Target, a lipid/polyisoprenoid-binding YceI-like domain-containing protein from Actinomycetes: MDATGNTAATTPRLGRYTIDTDKSSISFKSRHLFGLLPVHGTFAIRGGTVEVAEPIFESSVQAEVDAASFRTGHAQRDAAVRSVTFLDTDRHPLITFASDRVDTTTVSGTLTTCGRSRPASLSIVHSEVLADAFTVRATTRVDRTAFGVTAARGMAGRHLDLTLEIRCVRI

Starting nanobody, numbered sequentially: QVQLQESGGGLVQAGGSLRLSCAVSGIRVIANDMYWYRQAPGKQRELVAIIRFYGETKYADSAKGRFTISRDNTKNTVYLQMDNLKPEDTAVYYCNAEDDDAEYWGQGTQVTVSS

Folding the sequences together gives this model.
């Protein structure tokens, strides 16, 4: 039973789950800068697995994101961001996340993109458990300069705010 | 150290043309929005042209159709081609960029258009 008195919010059944990529999304926005409008966009999830364990801190998450799926709805900008100048998606086609620590509010781990690995923390802001599936909404903030993407102030600020809507289905 | 160095200004007759250059070091022109501003005596500095990191250009109304911003990413240089110049274009022209940390300005180059 969750803190709202809703008995539907229980721990998922133990076991292995895959990310249902068709029902999951990663969206982001740049911070609103003085004189500039925020930039909104998406990435596509390539796949991932979750091991749900008891106690929960023995659980694990691994996910892969298609770096070339970067999309803001502006073709010229999107092509520039995929180029060697920024993400260099031909050389670095995958963005990966692997958990180090899981609890009921946070998934911490290592984010790897552009050939660099850095600590990252996902804040779980909502979850819902179904029979053989669960969904999670999580948020995080990524400092793009930590990965060597140090220019392009005009497209976005230094930090990106990401929202993840993830559905996992038990195997 | 980021440096922006303008050149190409001077005295020109009305109806003439000039090409300004901005040599950039310390940041990559291909990765940044780049700007030209100008400031006439006794007036506020005003935006003239933008080239976005992805190549799209924008112009102030006073510059449309007469000025062209461009860049050479291999030389790390930004240009402002100014055609059909008018006395009202007389000003100091400044190259400008910003990165994650700061805003950068060149020293400016004087353009004087005589009638």
């Amino acid at each position: 039973m969750d803190a709202t008195g809703n008995t539907a919010a229980t721990t998922p059944r133990l076991g292995r789950y895959t990310i249902d990529t068709d029902k999951s999304s990663i969206s982001f926005k740049s911070r609103h800068l003085f004189g500039l409008l925020p930039v909104h966009g998406t990435f596509a999830i390539r796949g991932g697995t979750v091991e749900v364990a008891e106690p929960i801190f023995e659980s694990s998450v691994q996910a892969e994101v298609d770096a070339a799926s970067f999309r803001t709805g502006h073709a010229q900008r999107d092509a520039a961001v995929r180029s060697v100048t920024f993400l260099d998606t031909d050389r670095h086609p995958l963005i990966t996340f692997a958990s180090d620590r899981v609890d009921t509010t946070t998934v911490s781990g290592t984010l790897t993109t552009c050939g660099r690995s850095r600590p990252a923390s996902l804040s779980i802001v909502h979850s819902e458990v179904l029979a053989d599936a669960f969904t999670v909404r999580a948020t995080t903030r990524v400092d793009r300069t930590a990965f060597g993407v140090t220019a392009a102030r005009g497209m976005a600020g230094r930090h990106l705010d990401l929202t993840l809507e993830i559905r996992c289905v038990r195997i | 150290q980021v440096q922006l160095q303008e050149s190409g200004g001077g005295l020109v007759q009305a109806g003439g043309s000039l090409r300004l250059s901005c040599a950039v070091s310390g940041i990559r022109v291909i990765a940044n929005d780049m700007y030209w501003y100008r400031q006439a005596p006794g007036k506020q500095r005003e935006l003239v042209a933008i080239i976005r990191f992805y190549g799209e250009t924008k112009y102030a109304d006073s510059a449309k159709g007469r000025f062209t911003i461009s860049r050479d990413n291999t030389k790390n240089t930004v240009y402002l081609q100014m055609d059909n110049l008018k006395p009202e274009d007389t000003a100091v022209y400044y190259c400008n960029a910003e990165d994650d940390d700061a805003e950068y300005w060149g020293q400016g180059t004087q353009v004087t258009v005589s009638s």

All structures and effects of mutations here are computational predictions, not measurements.

## Design 1

Q: What does F53L+Y54M+D99I, spanning CDR2 and CDR3, do to the starting nanobody, our template?

A: It is expected to reduce affinity sharply. The template's F53 nestles against target R77, A80, V81, F86 and M155, and its Y54 against target H74, Q76 and R77, while its D99 backbone hydrogen-bonds to target R153. The variant cannot be placed reliably; losing two aromatic rings is one possible cause.

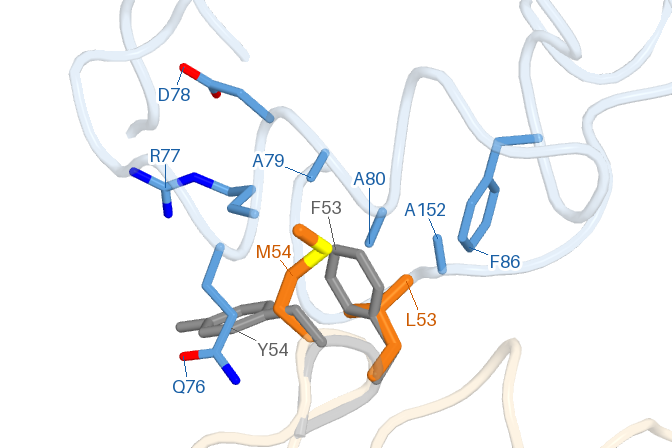
F53L+Y54M overlaid on the template's pose near target Q76, R77 and F86, with old side chains gray, new ones orange and target residues blue. Dashes in these pictures mark polar contacts in a single prediction; the text counts only contacts that most of the models share.

## Design 2

Q: How does R52W+F53W in CDR2 fare?

A: This pair is expected to reduce affinity greatly. It replaces binder R52, which hydrogen-bonds to the backbone of target G154, and enlarges the ring beside target V81 and F86. No convincing binding mode emerges, so perhaps the template's arrangement cannot accommodate both tryptophans.

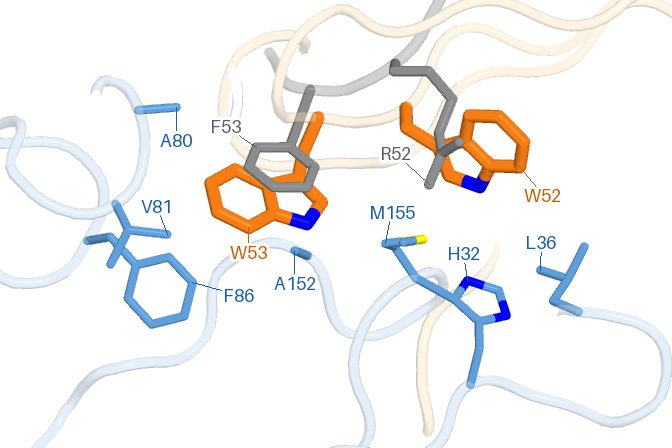
R52W+F53W near target L36, V81, F86 and M155.

## Design 3

Q: What follows from E56I in CDR2?

A: The mutation is expected to reduce affinity. Binder E56 only grazes target H74 and Q76, and the variant's placement is uncertain, so the contacts do not explain the loss.

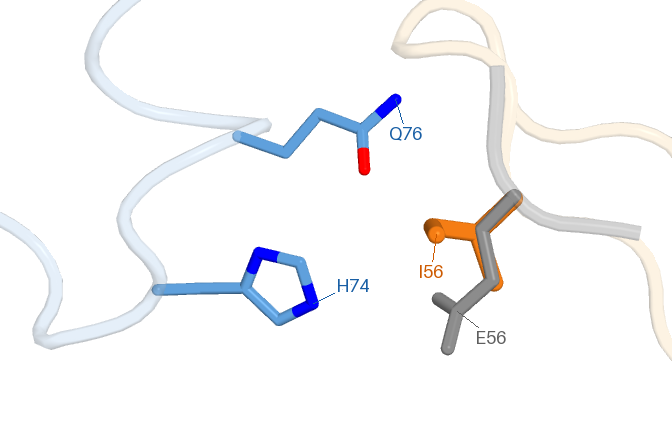
E56I beside target H74 and Q76.

## Design 4

Q: What is the effect of I30N+D100Q, in CDR1 and CDR3?

A: Reduced affinity is expected. Binder I30 merely brushes target T85, but binder D100 forms a salt bridge with target R144 and rests on R153. Neutral glutamine may surrender that bridge without compensation, though no dependable pose shows this.

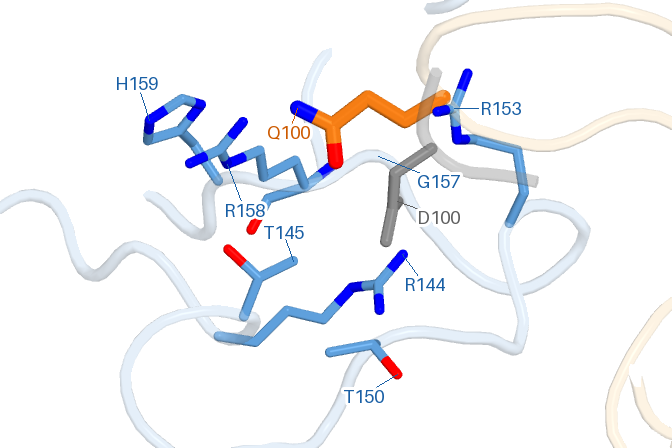
D100Q overlaid on the template's pose near target R144, R153 and R158.

## Design 5

Q: What happens when A31L+G55R+D101N alters all three CDRs?

A: Together they are expected to reduce affinity steeply, with no settled pose. Binder A31 touches target F86 and shares a backbone hydrogen bond with A152, whereas binder G55 and D101 hardly reach target Q76 and R153, respectively. Leucine may crowd the backbone contact, and a more positive binder may suit this arginine-rich site poorly.

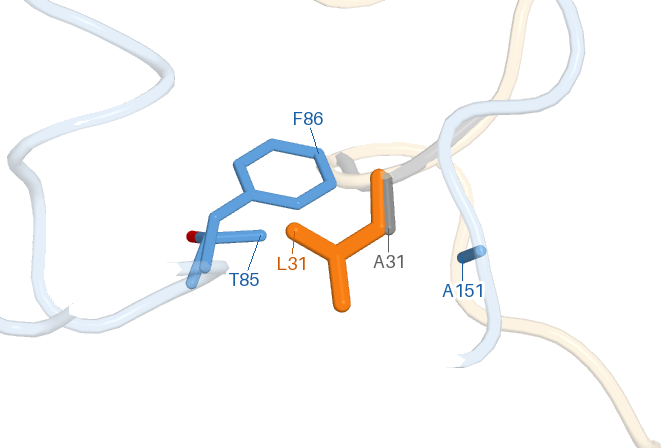
A31L overlaid on the template's pose near target T85, F86 and A151.

## Design 6

Q: How does the template respond to E98W in CDR3?

A: Affinity is expected to be reduced. Binder E98 lies against target R153, while the tryptophan's contacts cannot be established. In this template's orientation, the large ring may lack a suitable surface to rest on.

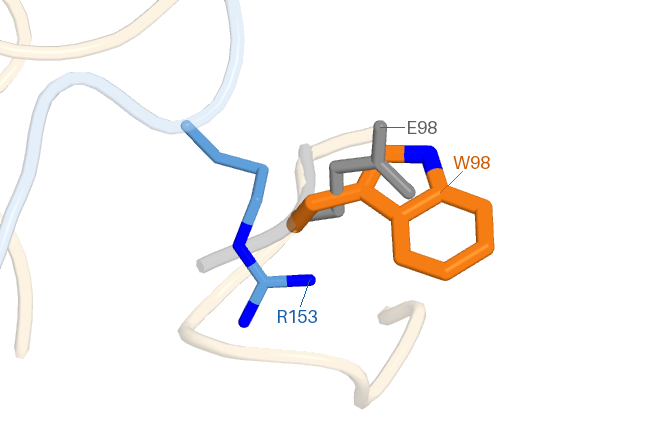
E98W overlaid on the template's pose beside target R153.

## Design 7

Q: What about F53K in CDR2?

A: This one mutation is expected to reduce affinity severely. The phenylalanine occupies a largely nonpolar patch including target A80, V81, F86 and M155. The variant has no credible pose, plausibly because burying a charged lysine there is costly.

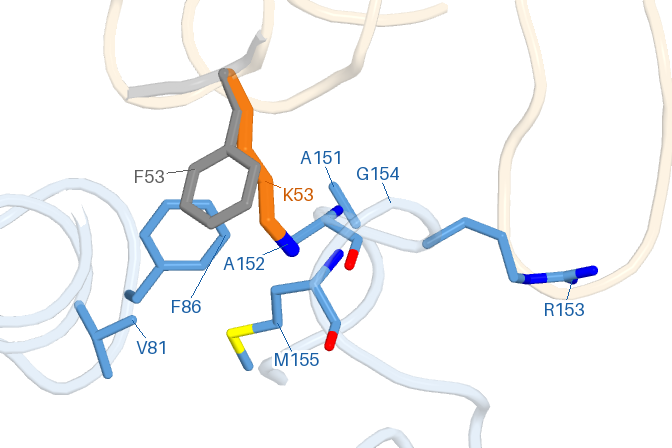
F53K overlaid on the template's pose near target V81, F86 and M155.

## Design 8

Q: What does A31I do in CDR1?

A: It is expected to reduce affinity. Small alanine fits against target F86 while its backbone bonds to target A152. Branched isoleucine may obstruct that close approach, although the resulting geometry is uncertain.

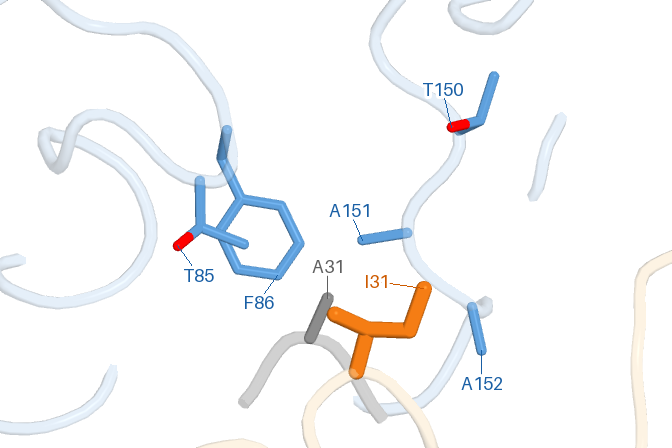
A31I near target T85, F86 and A152.

## Design 9

Q: How does E98Y+D99R+D100E in CDR3 compare with the template?

A: A large reduction in affinity is expected. All three original residues contact target R153, and D100 also pairs with target R144. The new arginine may repel these, but with three mutations and no trustworthy pose, the cause stays open.

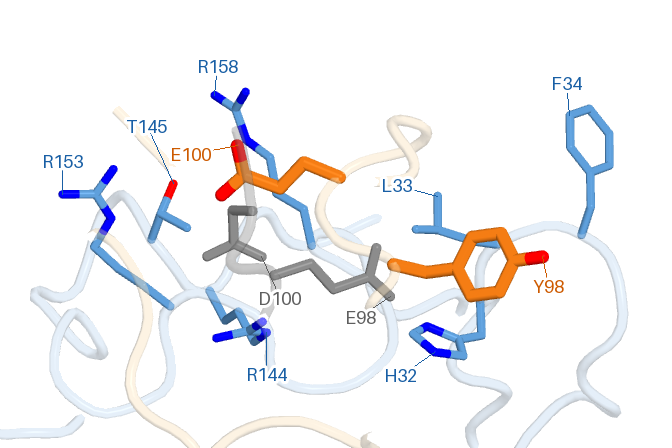
E98Y+D100E near target L33, R144 and R153.

## Design 10

Q: What comes of G55S+D100K, in CDR2 and CDR3?

A: The combination is expected to reduce affinity. Binder G55 scarcely meets target Q76, whereas lysine at 100 puts a like charge where aspartate paired with target R144. Repulsion is a reasonable inference, though the new contacts are unresolved.

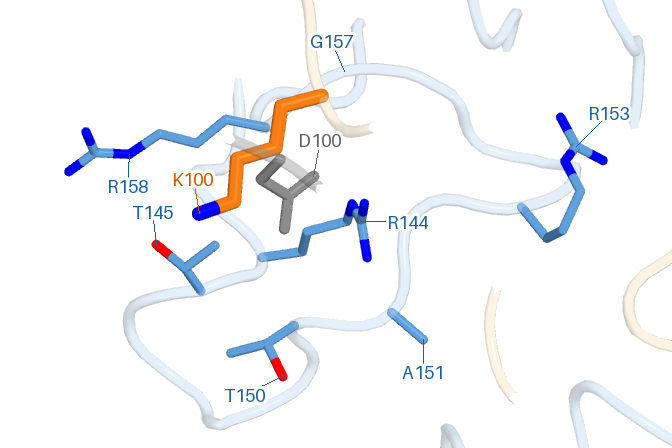
D100K near target R144, R153 and R158.

## Design 11

Q: Where does F53L+Y54E+D100E, in the same loops, lead?

A: It is expected to reduce affinity and leaves the binding mode unclear. The binder loses the rings that lie along target Q76, R77, A80 and V81, which may cost packing. Glutamate at 100 retains its charge, but its extra length could disturb the bridge to target R144.

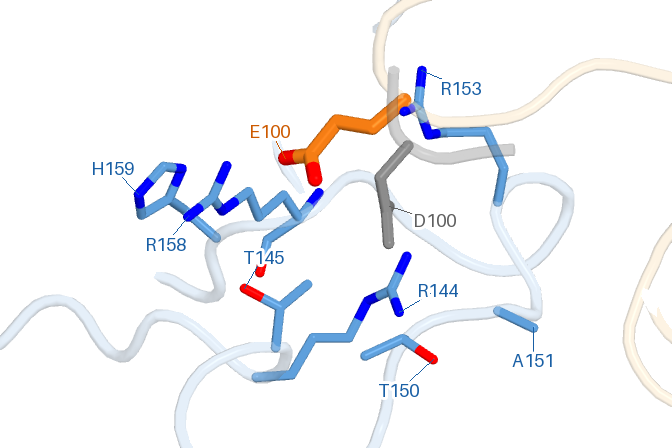
D100E overlaid on the template's pose near target R144, R153 and R158.

## Design 12

Q: What results from I30F+Y54D, in CDR1 and CDR2?

A: Affinity is expected to be greatly reduced. Binder I30 has only a glancing contact with target T85, while binder Y54 covers target H74, Q76 and R77. Short aspartate probably cannot replace that surface, but the pose is uncertain and either mutation could contribute.

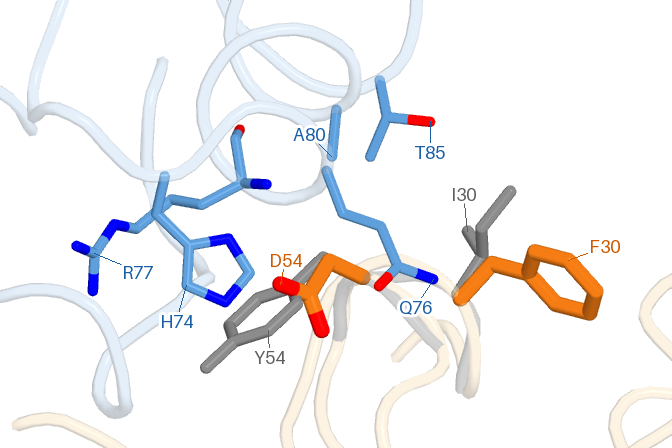
I30F+Y54D overlaid on the template's pose near target H74, Q76, R77 and T85.

## Design 13

Q: How does R52W+F53W+D100Y, in CDR2 and CDR3, fare?

A: It is expected to enhance affinity and becomes the template. The nanobody shifts. Its W52 packs against target M155 in place of the arginine's bond to G154, and its W53 leaves target R77, adds A151 and A152 to the nonpolar patch and hydrogen-bonds to T85. Binder Y100 trades the salt bridge for packing across target R144, T145, R153, G157 and R158, with hydrogen bonds to R31 and R153.

Elsewhere, binder N32 and D33 engage target R153 and G154, while binder A31, Y54 and D99 lose contacts with target F86, H74 and R153, respectively. Only D100Y separates this from design 2, so tyrosine makes the difference alongside these tryptophans, perhaps because its ring lies well against arginines while still offering a hydrogen bond.

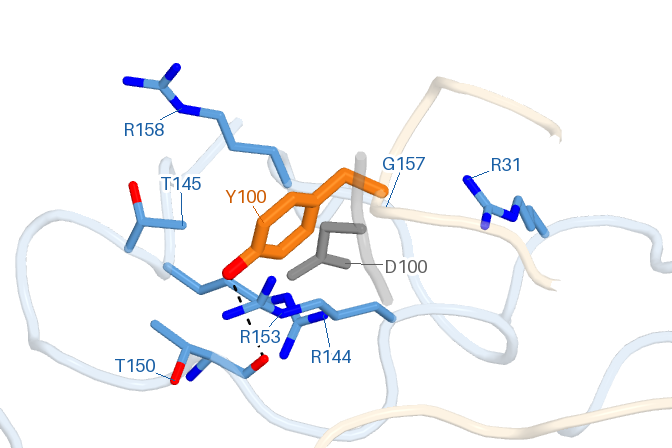
D100Y among target R31, R144, R153 and R158.

## Design 14

Q: What does Y35M+E98I, in CDR1 and CDR3, do to this template?

A: Enhanced affinity is expected, and both mutations are carried forward. Binder 98 exchanges a salt bridge with target R31 for packing on R31 and G154. Binder Y35 only skims target L33, G154 and M155, and its replacement makes no consistent contact. The new packing may outweigh the lost charge pair, but neither mutation is tested alone.

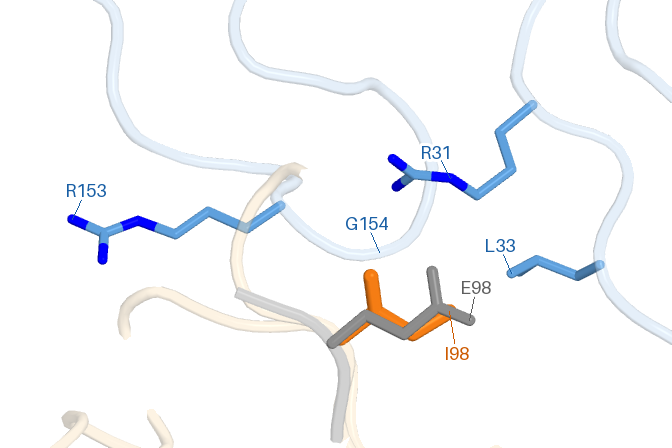
E98I near target R31, L33, R153 and G154.

## Design 15

Q: What is the effect of I98W in CDR3?

A: The mutation is expected to enhance affinity and joins the template. Tryptophan keeps the contacts with target R31 and G154 and also reaches L33. Binder A31 and N32 gain hydrogen bonds to the backbones of target A152 and R153, and binder D33 settles against A152, although binder Y100 loses its backbone bond to R153. The contrast with design 6 suggests that the shifted pose gives this ring a surface to cover.

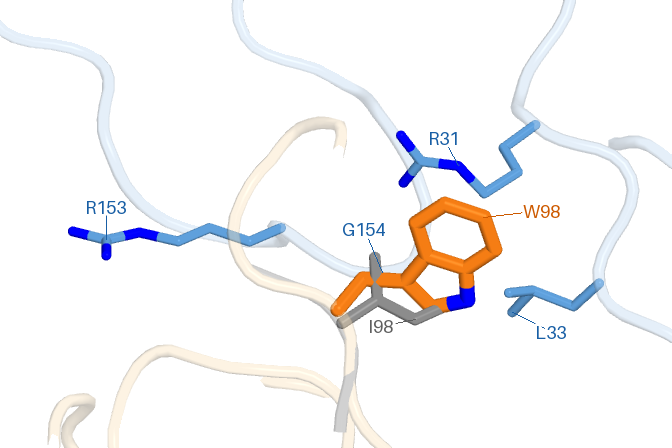
I98W near target R31, L33, R153 and G154.

## Design 16

Q: What happens with W53M+E56H+Y100M, in CDR2 and CDR3?

A: These are expected to reduce affinity sharply, so the template stands. Flexible methionines replace the rings that meet the target's F86 patch and its arginine cluster, and histidine replaces a glutamate that now hydrogen-bonds to target H74 and touches Q76. No reliable pose remains, possibly through lost aromatic packing.

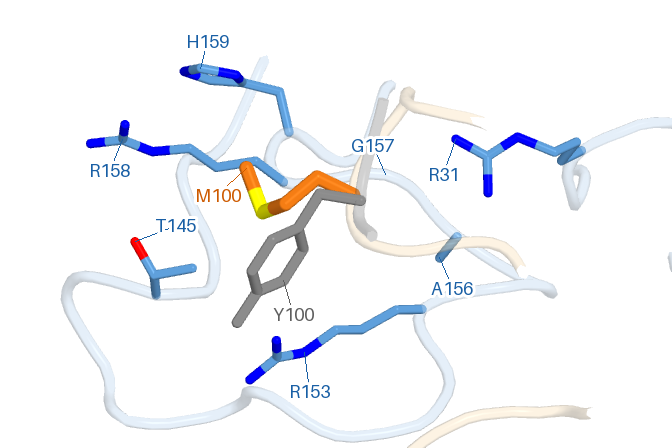
Y100M overlaid on the template's pose near target R31, R153 and R158.

## What the predictions favor

Design 15, carrying Y35M+R52W+F53W+E98W+D100Y, is the overall best and is expected to enhance affinity greatly over the start.

Its sequence: QVQLQESGGGLVQAGGSLRLSCAVSGIRVIANDMMWYRQAPGKQRELVAIIWWYGETKYADSAKGRFTISRDNTKNTVYLQMDNLKPEDTAVYYCNAWDYDAEYWGQGTQVTVSS

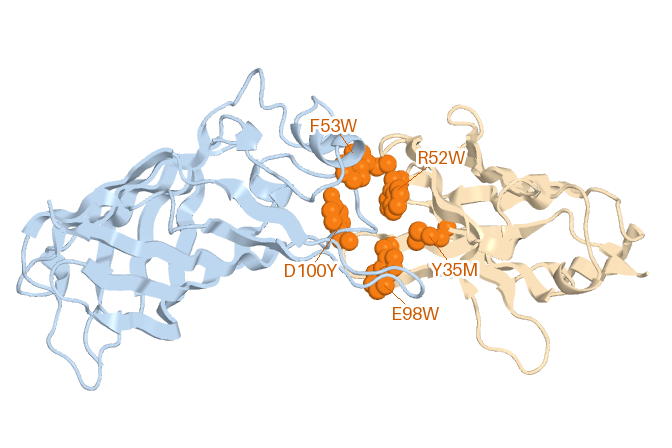
The whole final complex, with the target pale blue, the binder pale orange and side chains that differ from the start as orange spheres.

The predictions favor a binder whose aromatic residues work together. In CDR2, W53 covers the nonpolar patch around target A80, V81 and F86, W52 meets target L36 and M155, and Y54 lies along target Q76 and R77. In CDR3, W98 covers target R31, L33 and G154, and Y100 sits among target R144, R153 and R158.

Polar contacts surround these rings. Binder A31, N32 and D33 hydrogen-bond to the target backbone from A152 to M155, while binder E56, D99 and D101 engage target H74, R153 and R31, respectively. Binder M35, Y37, L47, I50 and K58 add packing against the target loop bearing L33, F34 and L36.

The predictions disfavor bulk at binder 31, lysine at 53 and isoleucine at 56. Non-aromatic replacements at 54 and 100 also fare poorly, though only tested in combinations. Large rings need the supporting context: tryptophans at 52, 53 and 98 are favored only in designs that also have Y100 and the shifted pose.